Client: Which surface of the target does the binder cover?

Consultant: An aromatic-rich strand face and neighboring charged loops on the MATH domain of DDB_G0290971, a TNF receptor-associated factor family protein from Dictyostelium discoideum. All structures and binding effects here are computed, not measured.

Client: The target is KNSIIFATFSTHKLKRVNEGISTVPLDVGNNKFKLTLYPNGYDESNKGNISAYLYRVSINEPAVKVSFTFVFNNQDSRKNRTYRIQEYTFNGGATSGWGYPKTLKTVDVDSANGWLTDEDKLVIGLRI

The starting antibody Fv is VH: EVQLQQSGAELVRPGALVKLSCKASGFTSTLYTMHWVKQRPEQGLELIGWINPSDLLTIYDPKFQDKASITADTSSNTAYLQLSSLTSEDTAVYYCARLEDGSLDYWGQGTTLTVSS VL: DIKMTQSPSSMSASLGESVTITCKASRDIEDDLSWYQQKPWKSPKTLIYYADKLADGVPSRFSGSGSGQDYSLTISSLESDDTATYYCLQSEDVLPTFGSGTKLELK

Consultant: Numbering is sequential along each chain. Binder residues are marked heavy or light; the rest are the target's.

Client: Heavy Ile59 rests against Trp98. Does heavy Ile59→Tyr weaken or strengthen the predicted association?

Consultant: Weakens it. No reliable binding mode emerges; the ring may be too bulky beside Trp98.

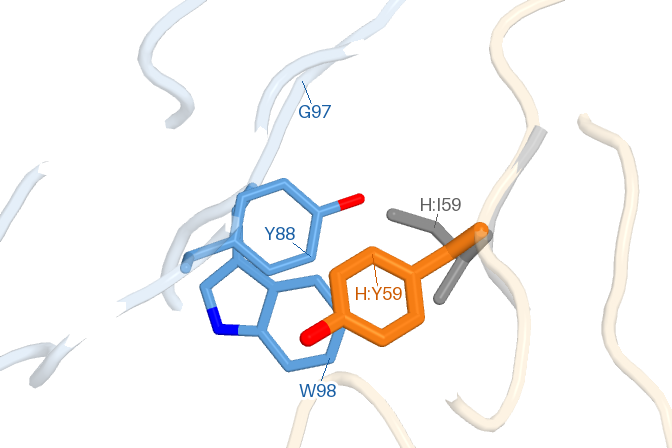
Heavy Ile59→Tyr overlaid on the earlier pose near Trp98, with the old side chain gray, the new orange and target residues blue. Only one of the repeated predictions is pictured each time, with dashes for its possible hydrogen bonds; the text follows the consensus of the predictions, so the two can differ.

Client: Weaker or stronger in prediction: heavy Ile59→Glu + light Arg27→Ile? That arginine only grazes Tyr100.

Consultant: Weaker, with an uncertain pose. Charge may suit the Trp98 contact poorly, though either substitution could be responsible.

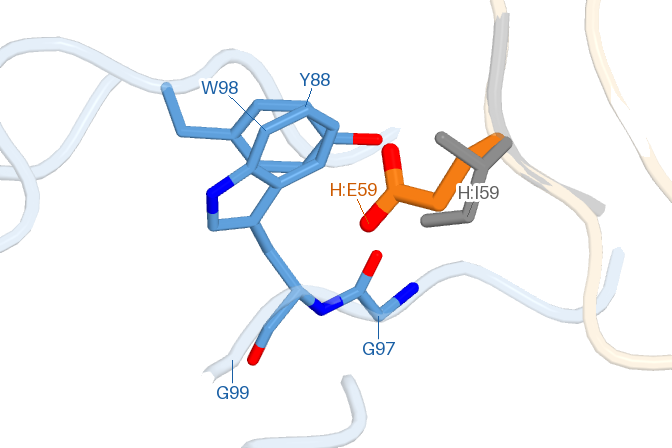
Heavy Ile59→Glu overlaid on the earlier pose near Tyr88 and Trp98.

Client: Heavy Leu99 leans on Ser45. Is heavy Leu99→Ala modeled as tighter or looser than the start?

Consultant: Much tighter, and it becomes the current lead. Alanine hardly reaches Ser45, but heavy Gly102 gains a backbone-to-backbone hydrogen bond there, and light Tyr50 meets Lys102. Removing bulk probably lets the loop settle closer.

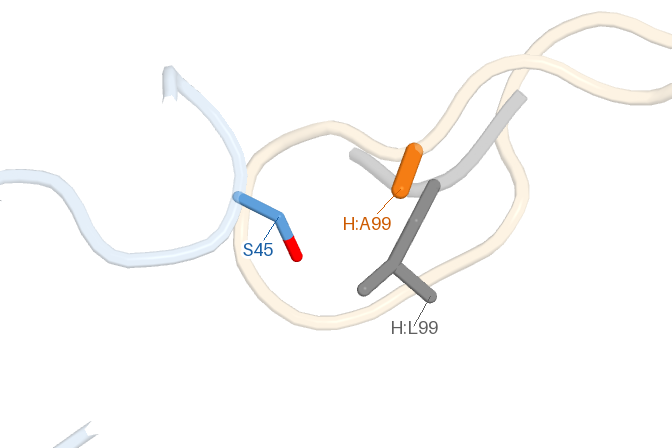
Heavy Leu99→Ala beside Ser45.

Client: Next, heavy Ser54→Thr + heavy Gly102→Thr + light Asp93→Glu. The serine hydrogen-bonds to Asn18, the glycine to Ser45, and the aspartate skims Trp98 and Pro101. What happens to predicted association?

Consultant: It weakens sharply, leaving no dependable pose. Threonine might distort the backbone that glycine offers Ser45, but that substitution isn't isolated.

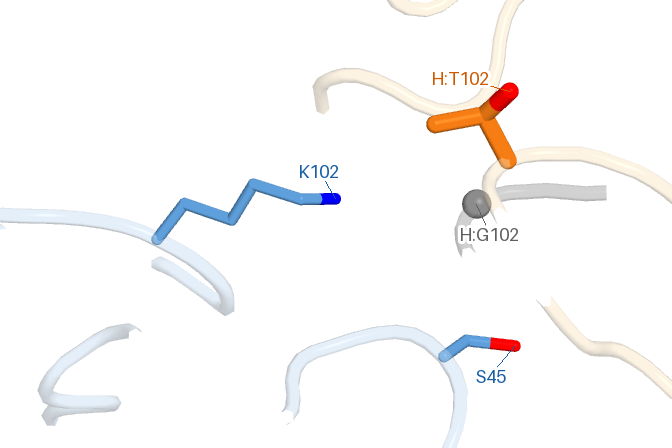
Heavy Gly102→Thr with the target's Ser45 and Lys102.

Client: Light Asp32 forms a salt bridge with Lys102. Is light Asp32→Thr expected to be weaker or stronger?

Consultant: Far weaker, and the model cannot place it reliably. Neutral threonine cannot replace the charge pairing, which likely anchors this edge.

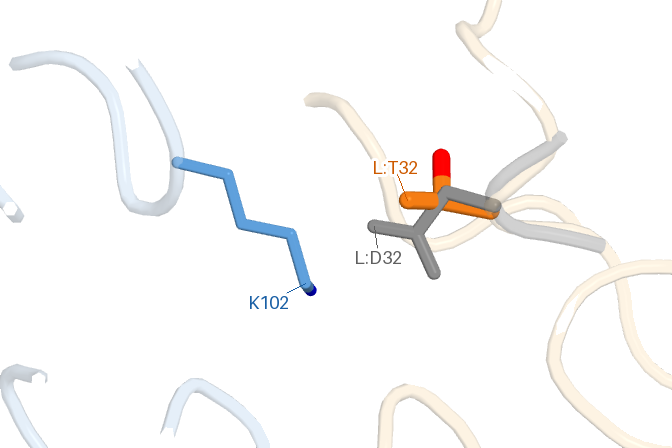
Light Asp32→Thr overlaid on the earlier pose beside Lys102.

Client: Light Val94 sits against Tyr53, Trp98 and Gly99. Is light Val94→Pro predicted tighter or looser than the current lead?

Consultant: Tighter, so it carries forward. Proline keeps those contacts and adds Pro101, while light Asp93 and light Leu95 settle against Trp98. Its ring probably stiffens the loop in a fitting shape.

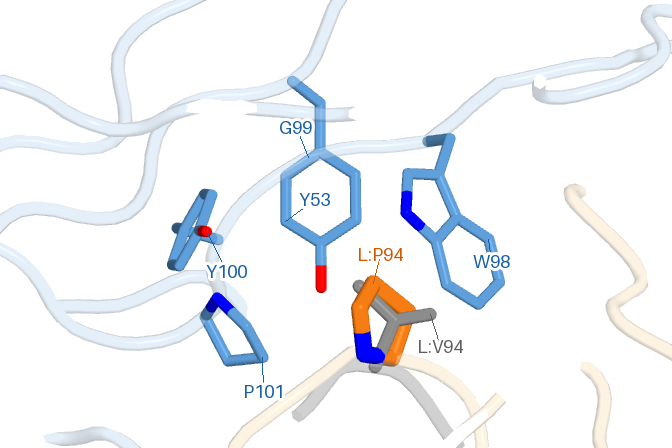
Light Val94→Pro among Tyr53, Trp98, Gly99 and Pro101.

Client: Take heavy Leu31→Ser + heavy Asn52→His + light Pro94→Val, giving up that proline. The leucine touches Asn18 and bonds to Glu44's backbone; the asparagine hydrogen-bonds to Tyr42. Does modeled association weaken or strengthen?

Consultant: It weakens greatly, with no clear pose. Losing proline may hurt, and histidine may fit Tyr42 badly.

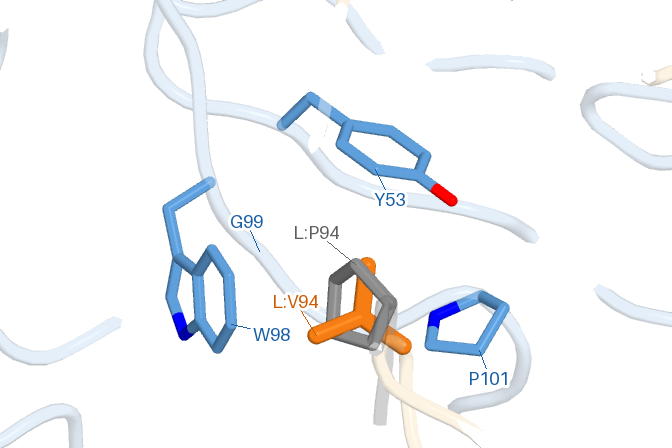
Light Pro94→Val near Tyr53, Trp98 and Pro101.

Client: Weaker or stronger in the model: heavy Asp101→Tyr + light Leu95→Tyr? The aspartate brushes Glu44 and Ser45; the leucine contacts Trp98.

Consultant: Much weaker, without a trustworthy arrangement. Either large ring could crowd the interface.

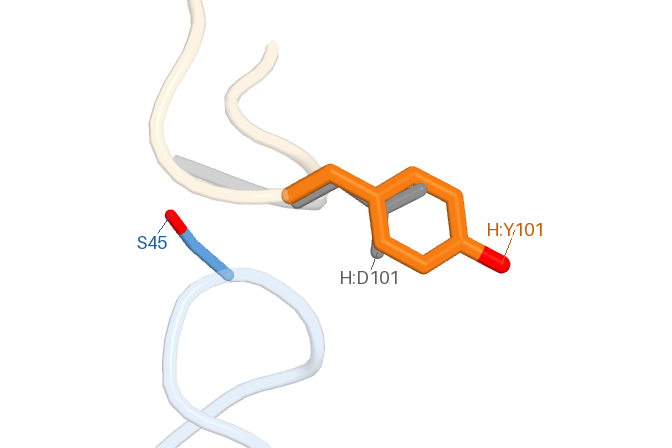
Heavy Asp101→Tyr beside Ser45.

Client: What about heavy Leu31→Ser + light Glu92→Phe? The leucine still meets Asn18 and Glu44, and the glutamate scarcely reaches Tyr100 and Pro101. Tighter or looser?

Consultant: Predicted tighter, and both enter the current lead. Serine keeps the Glu44 backbone bond, which needs no particular side chain. Phenylalanine lies against Tyr100, which also gains a hydrogen bond from light Arg27. The aromatic pairing plausibly outweighs contacts lost at heavy Asp55 and heavy Leu57, though neither substitution appears alone.

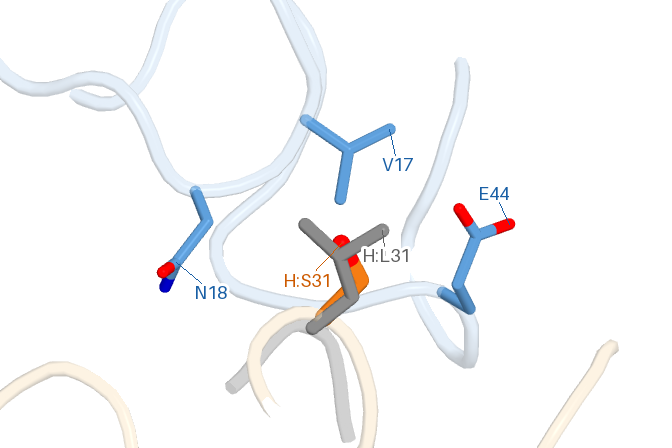
Heavy Leu31→Ser near Val17, Asn18 and Glu44.

Client: With heavy Asn52 bonded to Tyr42 and light Asp93 against Trp98, does heavy Asn52→Asp + light Asp93→Ala weaken or strengthen computed binding?

Consultant: Weakens it severely, and the pose is unresolved. Aspartate might be unwelcome near the acidic loop that follows Tyr42, or alanine too short for Trp98.

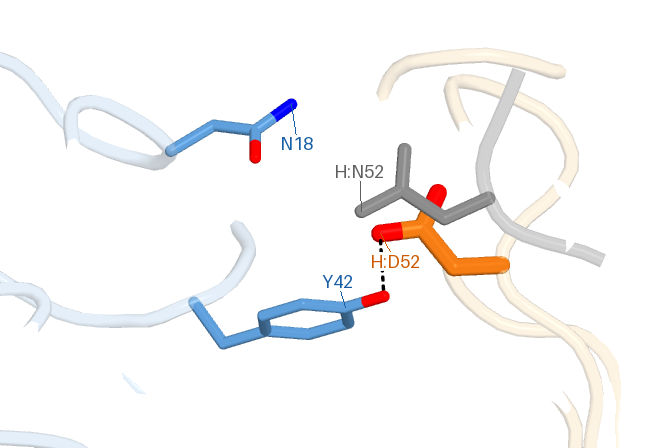
Heavy Asn52→Asp near Asn18 and Tyr42.

Client: Now heavy Ser31→Leu + heavy Leu57→Phe + light Asp93→Met. The serine contacts Glu44, the leucine Tyr55, Thr95 and Ser96, and the aspartate Trp98. Weaker or stronger?

Consultant: Stronger in prediction, and all three are kept. The restored leucine adds Val17, phenylalanine adds Gly97, and methionine spans Ile85, Trp98 and Tyr100. Broader nonpolar coverage seems to repay the hydrogen bonds lost from heavy Ser54 to Asn18 and heavy Asp55 to Tyr42. The credit can't be divided.

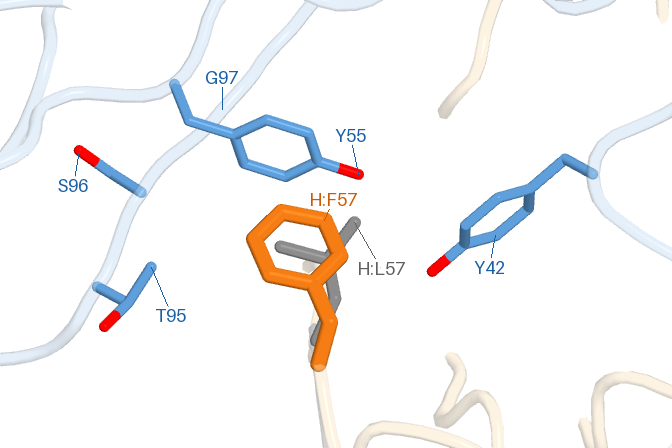
Heavy Leu57→Phe with Tyr55, Thr95, Ser96 and Gly97.

Client: Light Phe92 lies on Tyr100. Against the current lead, is light Phe92→Leu expected to be tighter or looser?

Consultant: Far looser. Leucine loses Tyr100 and only brushes Pro101. Hydrophobicity alone seems insufficient; the ring's reach and flat face probably matter.

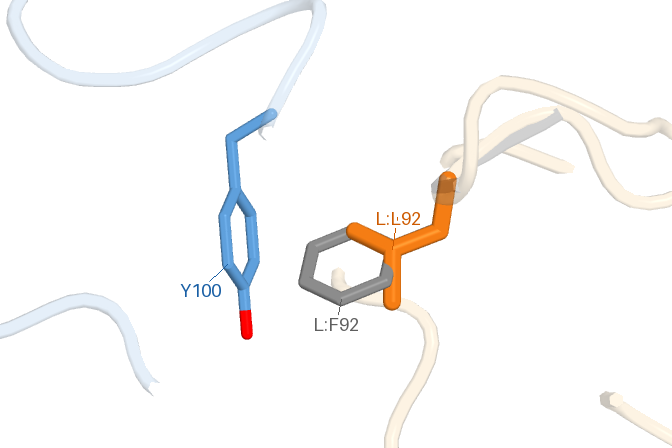
Light Phe92→Leu beside Tyr100.

Client: Consider heavy Ser54→Ala + heavy Phe57→Leu + light Pro94→Val. The serine now just skims Asn18, the phenylalanine covers Tyr55 and Thr95 through Gly97, and the proline meets Tyr53, Trp98, Gly99 and Pro101. Does predicted association weaken or strengthen?

Consultant: It weakens greatly. Alanine still skims Asn18, leucine trades Tyr55 and Gly97 for Tyr53, and valine loses Pro101. Light Met93 also leaves Ile85 and Trp98. The two reversions are likely causes.

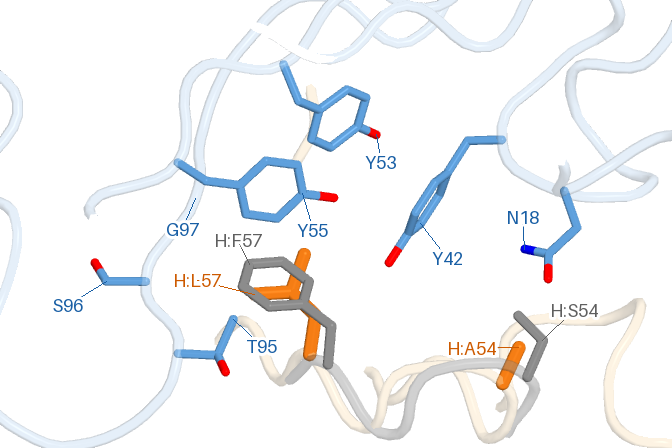
Heavy Phe57→Leu and heavy Ser54→Ala with Asn18, Tyr53, Tyr55 and Gly97.

Client: Heavy Asp55 only faintly contacts Tyr38 and Tyr42. Weaker or stronger: heavy Asp55→Thr?

Consultant: Predicted much weaker, with no credible pose. Those contacts don't explain it; perhaps aspartate supports its own loop's shape.

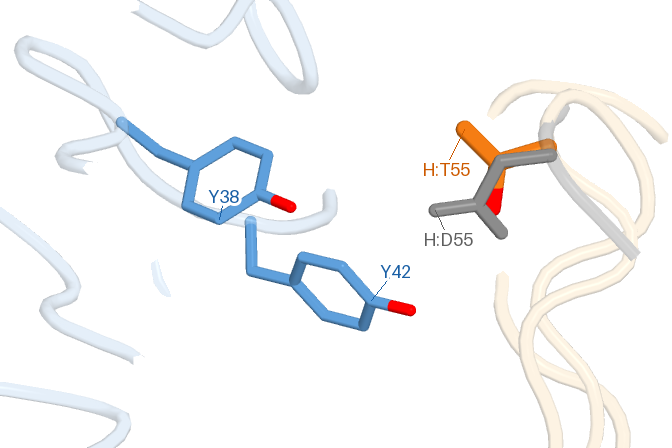
Heavy Asp55→Thr overlaid on the earlier pose near Tyr38 and Tyr42.

Client: Is heavy Thr33→Glu + heavy Glu100→Ser modeled as tighter or looser? The threonine touches Tyr42 and hydrogen-bonds to Asp43; the glutamate grazes Ser45.

Consultant: Looser. The new glutamate loses that bond and the Tyr42 contact, and puts negative charge beside Asp43. Serine makes only glancing contacts, so repulsion is the likelier cause.

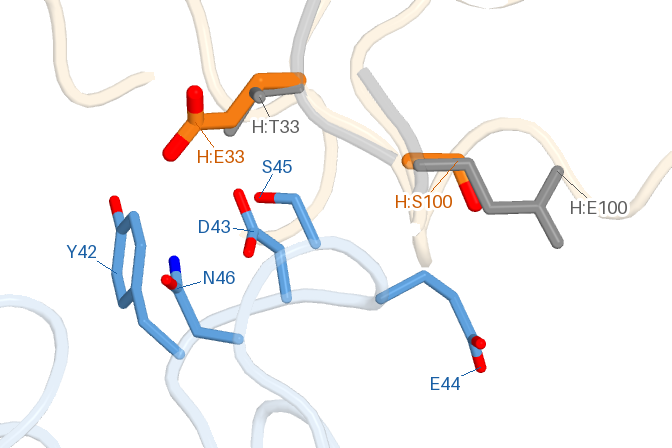
Heavy Thr33→Glu and heavy Glu100→Ser along Tyr42, Asp43, Glu44 and Ser45.

Client: Heavy Phe57 covers Tyr55 and Thr95 through Gly97. Does heavy Phe57→His weaken or strengthen expected binding?

Consultant: Weakens it. Histidine hydrogen-bonds to Tyr42 and Gly97's backbone and reaches Tyr53, but leaves Thr95 and Ser96, while light Met93 loses Ile85. The new bonds apparently don't compensate for the lost packing.

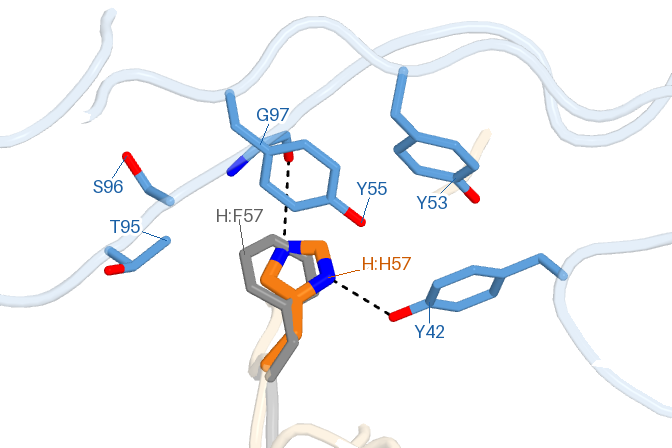
Heavy Phe57→His among Tyr42, Tyr53, Tyr55 and Thr95 through Gly97.

Client: Which design is best overall?

Consultant: The one carrying heavy Leu57→Phe + heavy Leu99→Ala + light Glu92→Phe + light Asp93→Met + light Val94→Pro. It is predicted to bind far better than the start, with a confidently modeled interface.

Its sequence is VH: EVQLQQSGAELVRPGALVKLSCKASGFTSTLYTMHWVKQRPEQGLELIGWINPSDLFTIYDPKFQDKASITADTSSNTAYLQLSSLTSEDTAVYYCARAEDGSLDYWGQGTTLTVSS VL: DIKMTQSPSSMSASLGESVTITCKASRDIEDDLSWYQQKPWKSPKTLIYYADKLADGVPSRFSGSGSGQDYSLTISSLESDDTATYYCLQSFMPLPTFGSGTKLELK

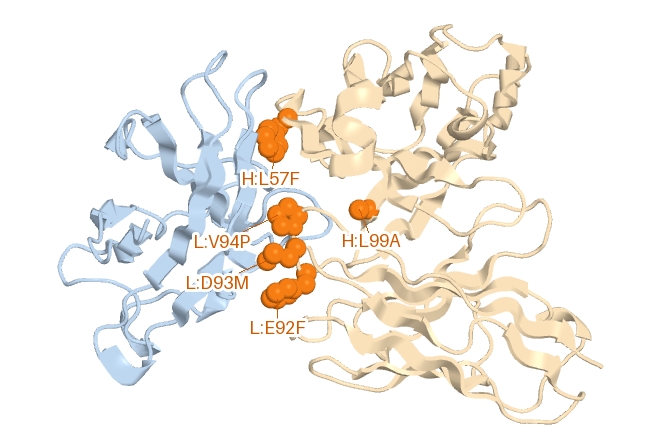
The final complex, target pale blue and binder pale orange, with side chains that differ from the start as orange spheres.

Client: So what does this target want?

Consultant: The predictions favor nonpolar coverage of the strand face: phenylalanine at light 92 against Tyr100, proline at light 94 by Tyr53 and Pro101, and phenylalanine at heavy 57 over Tyr55 and Thr95 through Gly97. Heavy Ile59, light Leu95 and light Met93 surround Trp98, though the methionine's own contribution is unproven.

At the loops, they favor a small residue at heavy 99 and an acid at light 32 for Lys102. The best design also keeps hydrogen bonds from heavy Gly102 to Ser45, heavy Thr33 to Asp43 and heavy Asn52 to Tyr42.

They disfavor tyrosine at heavy 59, histidine at heavy 57, leucine at light 92, threonine at heavy 55 and, probably, negative charge facing Asp43.